The binder covered a patch of the NrdI protein made mostly of loops, where exposed hydrophobic side chains lay among arginines, a lysine and open backbone groups. All structures and outcomes here were computed predictions, and none was tested by experiment.

Target sequence: MKIVYDSRTGLGKQFAQGLGYSCQSVDETLDTMCILVTRNVGLGKIPKTTKQFIKDYSHLIKGIVVNGNKRYGRFYCGAGKQIEAEYGLSVIRRIEGSGTPADALFVKEFIKKVAE

Starting minibinder, 90 residues: VSKFDRFMRYIGRIMDISQAGGYPDYMDKYSDIFEKYMLPDEDRPDPSFPSAEVLREIIRLTAEFEAVAPPKYRARVRRLIREFEELEAQ

Here is the predicted structure of the unmutated complex.
């Protein structure tokens, strides 16, 4: 199990690194199952790097975490909705910034279930 | 209700009109303006956003959309232009 991050400001990377699993960038080659921590571009759109990663590794992606900013209102984590609609992958958690301890706990518990 | 919250509400309304009116290309054009100004979606918004430059870009695009929008939406689009202009004046 690895945590893969698509992060521009470093906050999604920081969340990924706090989970206690091996982490890598969305730009790197993946060889095992993962949780993808991704972001939005524009008005809740999927980053091109995330689209390419999903095309290459969708069978290894066990869950999606999207970080965003609730001040964007209806556009908050809109990339998550598009990922579910276009690729059928599961968004397991929506977070703000680098997340909270409750967010990290939720994702860790999810990983335990999936790894079993 | 903050200037940013009002701005985002108006953006939501014009995005709805673009979709309902059969002009999804304008949804992408609005999103491109946000992407152009490199808004960090995981950080808190810049307190000065939307800037006058962003609002001028939005107003220009919305005027372009008004010219091609279906007749039943044109009054709503024109009203949104005035609302964006009011934000610019703040």
């Amino acid at each position: 199990m690895k945590i893969v991050y698509d992060s521009r400001t470093g906050l999604g990377k920081q969340f990924a690194q706090g989970l206690g699993y091996s982490c890598q960038s969305v730009d790197e080659t993946l060889d095992t199952m993962c949780i993808l921590v991704t972001r939005n571009v524009g008005l809740g759109k999927i980053p091109k790097t995330t689209k390419q990663f999903i095309k290459d590794y969708s069978h290894l992606i066990k869950g999606i975490v999207v970080n965003g900013n609730k001040r964007y209102g209806r556009f908050y984590c809109g990339a998550g909705k598009q990922i579910e609609a276009e690729y059928g992958l599961s968004v397991i958690r929506r977070i703000e910034g680098s997340g909270t301890p409750a967010d990290a706990l939720f994702v860790k518990e999810f990983i335990k279930k999936v790894a079993e | 209700v903050s200037k940013f919250d009002r701005f985002m509400r108006y953006i939501g309304r014009i995005m709805d009109i673009s979709q309902a009116g059969g002009y999804p290309d304008y949804m992408d054009k609005y999103s491109d303006i946000f992407e152009k100004y490199m808004l960090p979606d995981e950080d808190r918004p810049d307190p000065s956003f939307p800037s006058a430059e962003v609002l001028r870009e939005i107003i220009r695009l919305t005027a372009e959309f008004e010219a091609v929008a279906p007749p039943k939406y044109r009054a709503r689009v024109r009203r949104l232009i005035r609302e964006f202009e009011e934000l610019e004046a703040q």

The binder's first helix lay against target L43, R71, Y72, R74 and F75, its second followed the target loop from V41 to K45, and the loop after it reached target T9, N40 and N69. Each mutant was built on and compared with the template, meaning the best design so far. Replacements always refer to the binder.

The first mutant was D28->E + E42->L + D43->V. D28 had formed a salt bridge with target K45, E42 had hydrogen-bonded to target T9, and D43 had touched target T9 and N69. It underperformed in silico. E28 kept the bridge, while L42 moved to target Y72 and N69, and V43 to target L11 and G97. Lost hydrogen bonds, including those of neighbouring binder D41, probably outweighed the new packing.

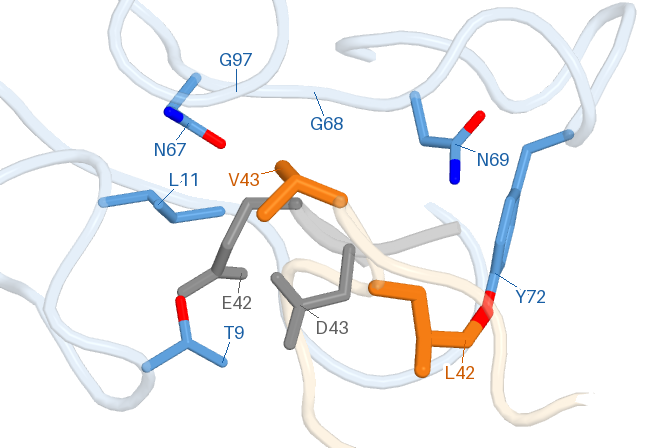
E42->L + D43->V near target T9, L11 and Y72, with old side chains gray, new ones orange and target residues blue. Here and below, any dashes link polar atoms that lie close in one sampled model; the description keeps to bonds found in a majority of the models.

Next came G12->I + S31->F + L39->I. G12 had hydrogen-bonded through its backbone to target R74, S31 had bonded to the backbone of target L43, and L39 had grazed target Y72. Predicted affinity was lower. F31 packed against target L43, K45 and F75, but both hydrogen bonds vanished, and binder M8 and I11 left target F75. The added bulk may have displaced the helices.

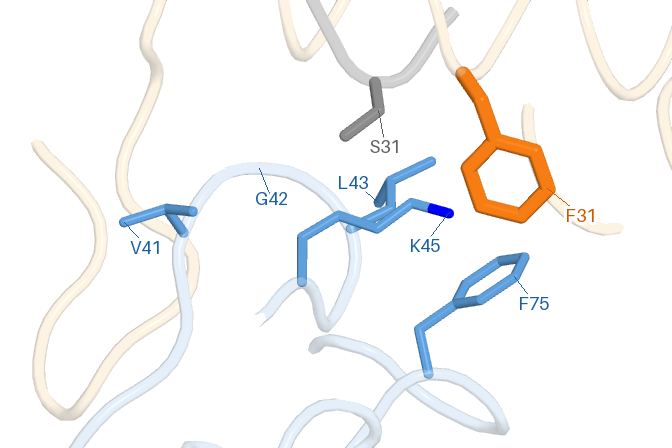
S31->F beside target L43, K45 and F75.

M27->Y + D41->S changed a methionine with no stable contact and an aspartate that had met target N40, N69 and Y72. This mutant came out far behind in the prediction. It could not be placed reliably on the target, so no contacts explained the drop.

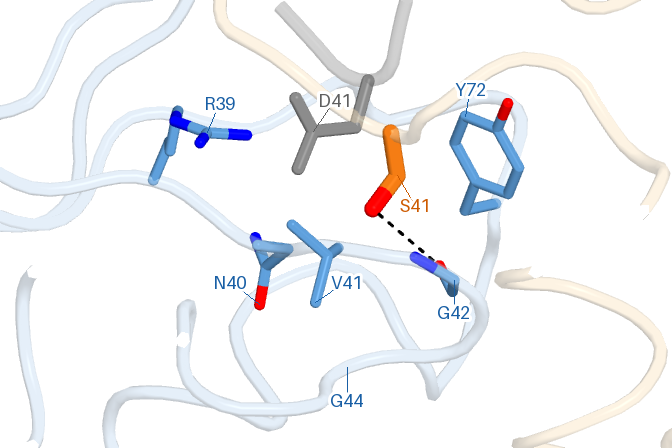
D41->S near target N40 and Y72.

In P40->D + R44->K, both old residues had been peripheral, P40 brushing target T9 and Y72, and R44 target N69. Predicted affinity was about the same, and the template stayed. D40 formed salt bridges with target R8 and R39, while K44 remained marginal. Losing the rigidity of proline perhaps offset the new charge pairs.

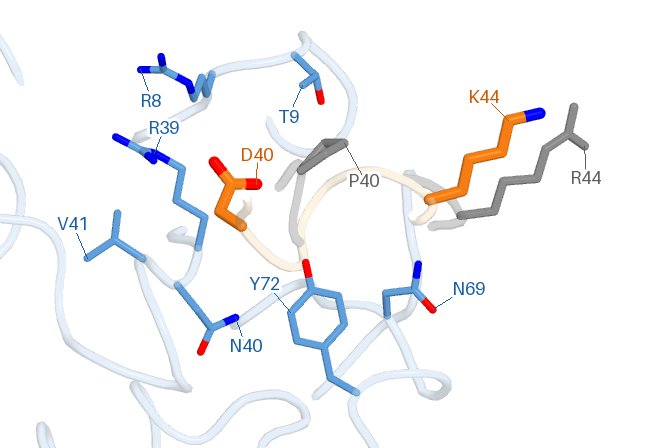
P40->D + R44->K with target R8, R39 and N69.

S31->D + P40->W + R44->S altered the same loop positions along with the serine bonded to target L43. The mutant underperformed in silico. Its binding mode was uncertain, leaving the cause open.

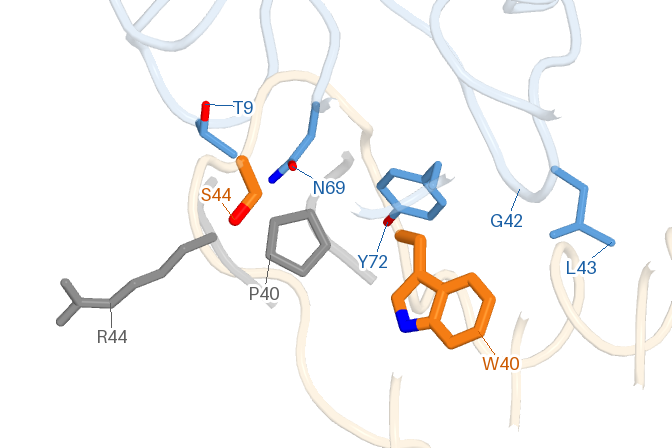
P40->W + R44->S near target T9, N69 and Y72.

M15->V + D41->S + E42->D followed. M15 had rested on target L43 and F75, D41 had held target N40, N69 and Y72, and E42 had bonded to target T9. The mutant came out ahead in the prediction and became the template. D42 hydrogen-bonded to target S7 and T9 and to the backbone of target T9, G10 and L11. V15 kept target F75, and S41 made little contact. A short carboxylate suits a loop lined with backbone amides, which may have helped, although no replacement was tested alone.

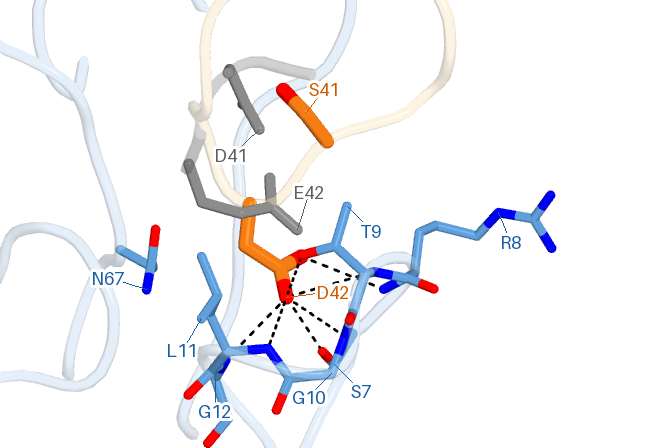
E42->D + D41->S at the target loop from S7 to G12.

On this template, S2->R + D43->R replaced a serine bonded to target R71 and an aspartate touching target N40, G68 and N69. Predicted affinity fell. R2 found no lasting partner, and R43 reached target T9 while keeping its backbone bond to target N69. Extra positive charge probably suited this basic surface poorly.

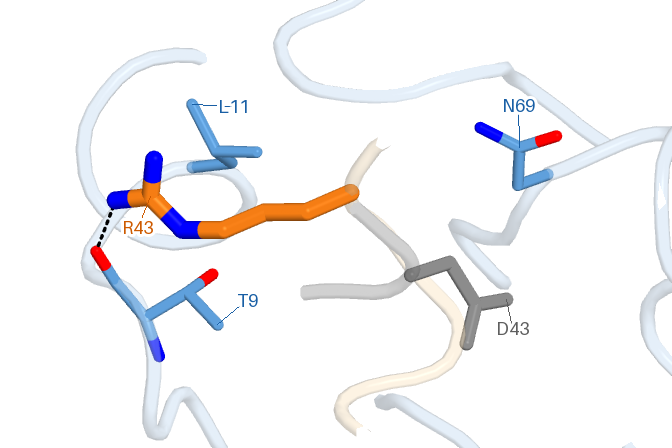
D43->R near target T9, L11 and N69, with the old binder overlaid on the new pose.

D5->E + D28->F + D43->Y changed three aspartates, which had engaged target R71, target K45, and target N40, G68 and N69, respectively. It underperformed by a wide margin in silico. No dependable complex emerged, though removing acids opposite a basic surface was a plausible cause.

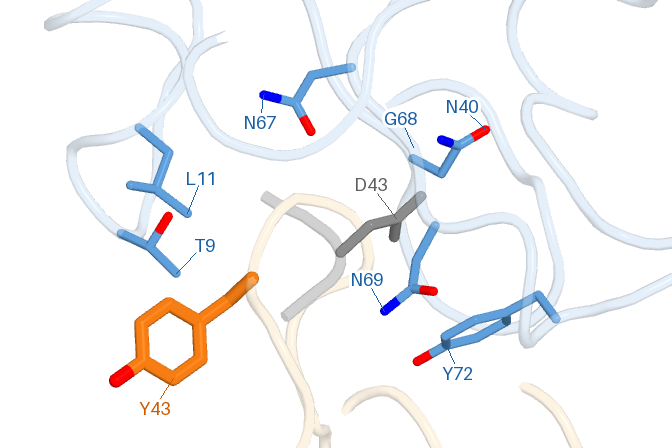
D43->Y among target N40, G68 and N69.

In D42->E + D43->A, D42 had bonded to the target loop around T9, and D43 to target N40 and N69. The prediction put this mutant about level with the template, which was retained. E42 still bonded to target T9 and also packed against target L11, N67 and G68, while A43 kept the backbone bond to target N69. Either acid thus seemed workable at position 42, and the D43 side chain looked dispensable.

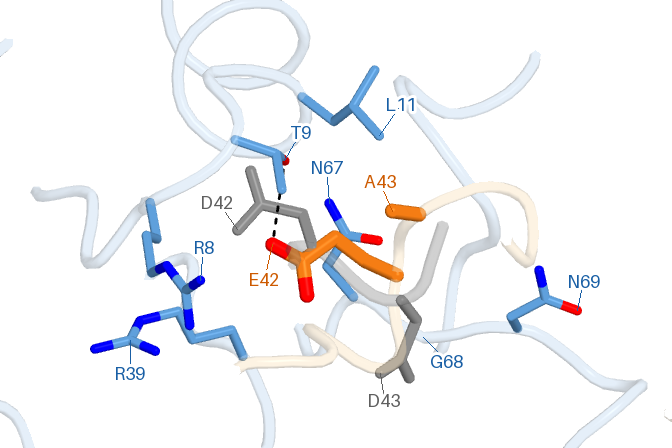
D42->E + D43->A with target T9, L11, N67 and N69.

F4->Y + S41->G altered a ring lying against target R71 and Y72 and a serine that only skimmed the target. The mutant came out behind in the prediction. Y4 bonded to the backbone of target R71, and G41 to that of target N69. However, binder S2 and D5 both released target R71 and binder V15 left target F75, apparently a poor exchange.

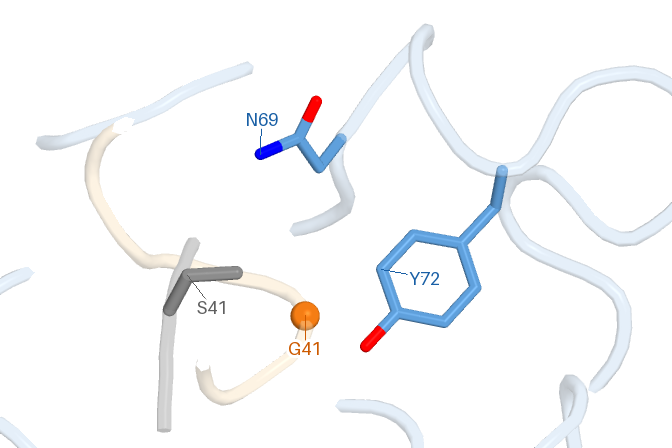
S41->G near target N69 and Y72, with the old binder overlaid on the new pose.

F4->Y + M8->V + F34->W involved three hydrophobic contacts: F4 with target R71 and Y72, M8 with target Y72 and F75, and F34 with target G42 and L43. Predicted affinity was far lower. No trustworthy placement was found. Shrinking one side chain while enlarging two might have spoiled the fit of the helices.

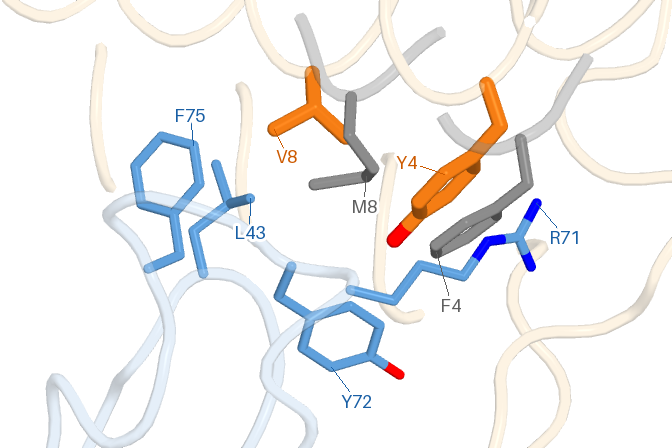
M8->V + F4->Y facing target R71, Y72 and F75.

For D5->Q + P40->W, the old contacts were the D5 salt bridge to target R71 and P40 packing against target R8. This pair underperformed in silico. W40 lay against target R8 and T9, but Q5 had no steady partner and binder S2 also lost target R71. The charge at position 5 probably helped hold that arginine in place.

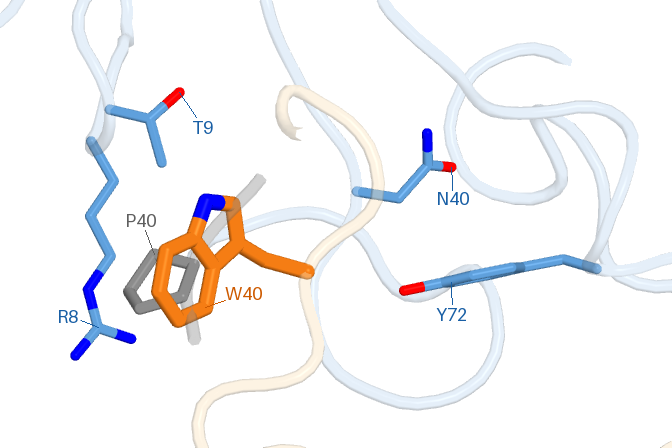
P40->W beside target R8, T9 and Y72, with the old binder overlaid on the new pose.

G12->L + D42->Q replaced a glycine lightly touching target R74 and F75 and the aspartate bonded around target T9. Predicted affinity dropped. L12 packed against target R74 and F75, but binder I11 and V15 lost their hydrophobic contacts, and Q42 moved away to target G42 and Y72. Both crowding at the helix and loss of the loop charge could have contributed.

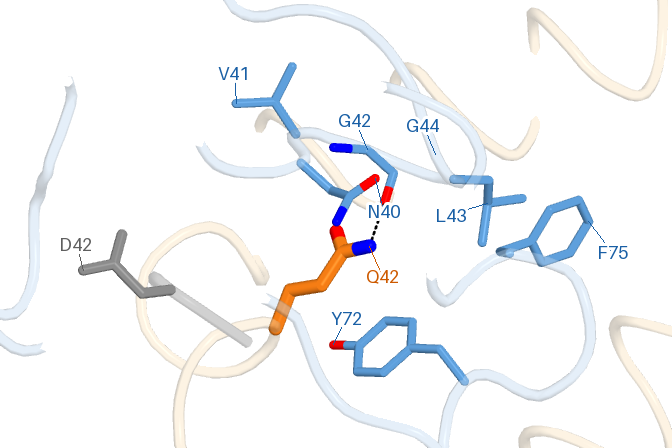
D42->Q near target G42 and Y72, with the old binder overlaid on the new pose.

Before D28->W + P45->N, D28 had paired with target K45, and P45 had leaned on target N69 and R71. The prediction placed the mutant behind the template. W28 packed against target K45, which now paired with binder D32 and E35, and N45 bonded to target N69. This rearrangement may have cost packing elsewhere, since binder I11 left target L43 and binder E35 left target G42.

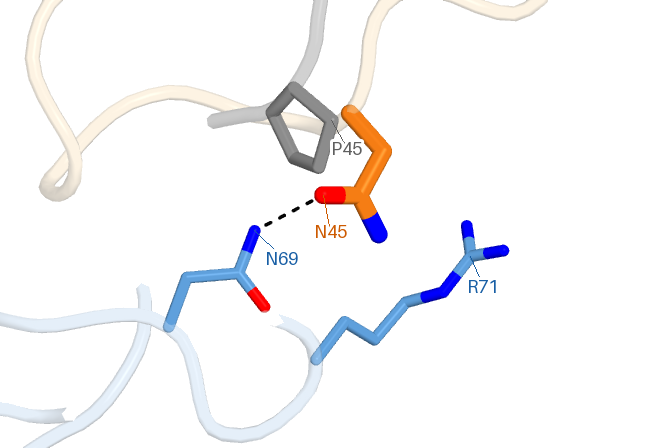
P45->N with target N69 and R71.

S31->D + S41->D put acids in place of two serines, one bonded to target L43 and the other grazing target T9, R39 and N40. It underperformed in silico. D31 kept the bond and added a salt bridge to target K45, and D41 touched target N40 and Y72, but binder E35 lost target V41 and G42. More negative charge was evidently not enough, perhaps because the second helix was already crowded with acids.

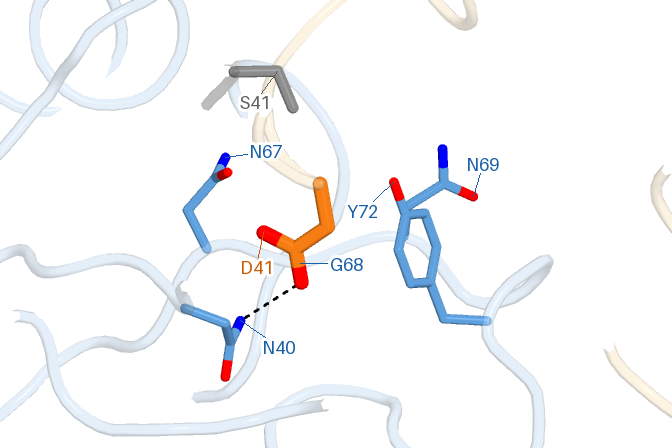
S41->D near target N40 and Y72, with the old binder overlaid on the new pose.

In G21->A + S31->Y + D43->N, G21 had lacked a stable contact, S31 had bonded to target L43, and D43 had met target N40, G68 and N69. The mutant fell far behind in the prediction. Its position on the target was unresolved, but the result was consistent with an aromatic ring being too large for position 31.

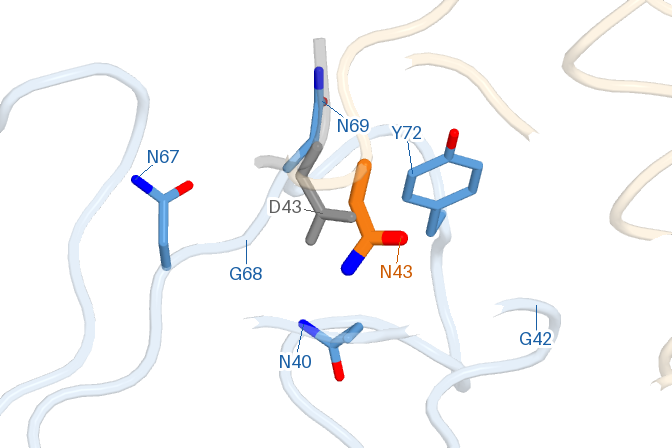
D43->N among target N40, G68 and N69.

M27->Y + L39->P changed a methionine that by now rested on target F75 and a leucine with no persistent contact. The mutant outperformed the template in silico and took its place. Y27 packed against target L43, K45 and F75 and hydrogen-bonded to target Q82 and the backbone of target L43. A ring with a polar tip seemed well suited to this mixed site, although P39, without a steady contact, may have helped by stiffening the loop. Y27 and S41 had together fared far worse on the starting design, so their value apparently depended on the surrounding sequence.

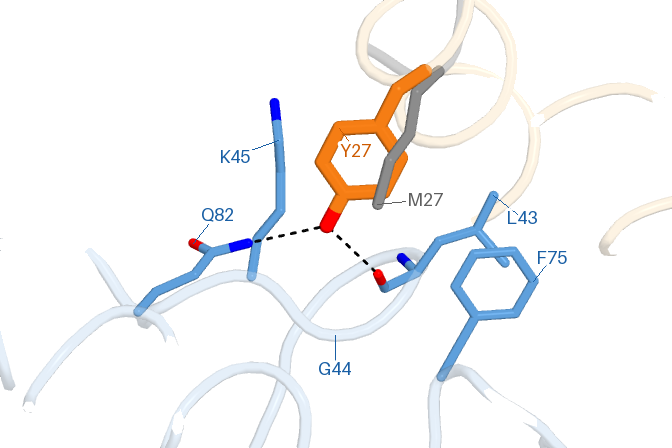
M27->Y with target L43, K45, F75 and Q82.

Q19->E + D43->S was built on the new template, where Q19 had brushed target R74, and D43 had bonded to target T9 and touched target L11. Predicted affinity was essentially unchanged, and neither replacement was kept. E19 formed a salt bridge with target R74, and S43 a backbone bond to target N69. The bridge perhaps added little because binder D16 already paired with that arginine.

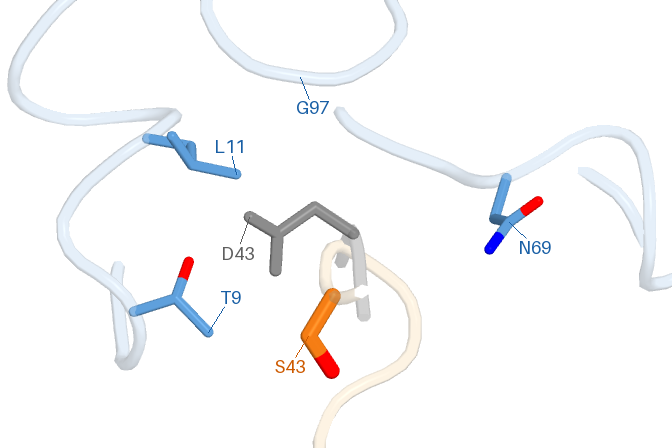
D43->S near target T9, L11 and N69.

In R6->E + G12->S, R6 had no regular partner, and G12 had lain at the edge of target R74 and F75. The mutant came out about even in the prediction, so the template stood. E6 stayed clear of the target. S12 packed against target R74 while binder D16 lost its packing there, which suggested that one contact had been traded for another.

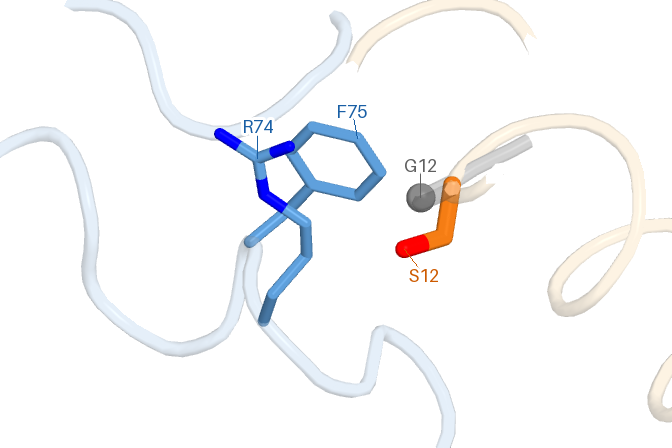
G12->S beside target R74 and F75.

The best design overall carried M15->V + M27->Y + L39->P + D41->S + E42->D. It came out far ahead of the start in the prediction, with a confidently modelled interface.

Final sequence: VSKFDRFMRYIGRIVDISQAGGYPDYYDKYSDIFEKYMPPSDDRPDPSFPSAEVLREIIRLTAEFEAVAPPKYRARVRRLIREFEELEAQ

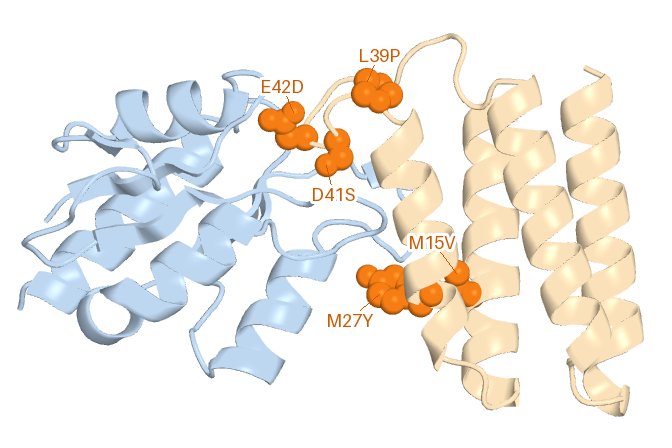
The whole final complex, with the target pale blue, the binder pale orange and side chains that differ from the start as orange spheres.

The predictions favored a binder that covered target L43, Y72 and F75 with fitted hydrophobic side chains, here F4, M8, I11, V15 and F34. Tyrosine at binder position 27 added both packing and hydrogen bonds, and a small serine at 31 reached the backbone of target L43. Around this core, binder aspartates 5, 16 and 28 paired with target R71, R74 and K45, respectively, and binder S2 also held target R71.

In the binder loop, the predictions favored an acid at position 42, alongside P39 and S41 in the best design. The loop's contacts were changeable: in the final model binder D42 lay against target R39, while binder D43 met target T9 and L11. Alanine or serine at position 43 was tolerated.

Mutants came out behind in the predictions when they carried bulky residues at binder positions 12, 28, 31 or 40, aspartate at 31, an uncharged residue at 5 or 42, arginines at 2 and 43, or tyrosine at 4. Because replacements always came in groups, these were patterns to avoid rather than isolated effects. New contacts seldom helped when they displaced the existing hydrophobic packing or salt bridges.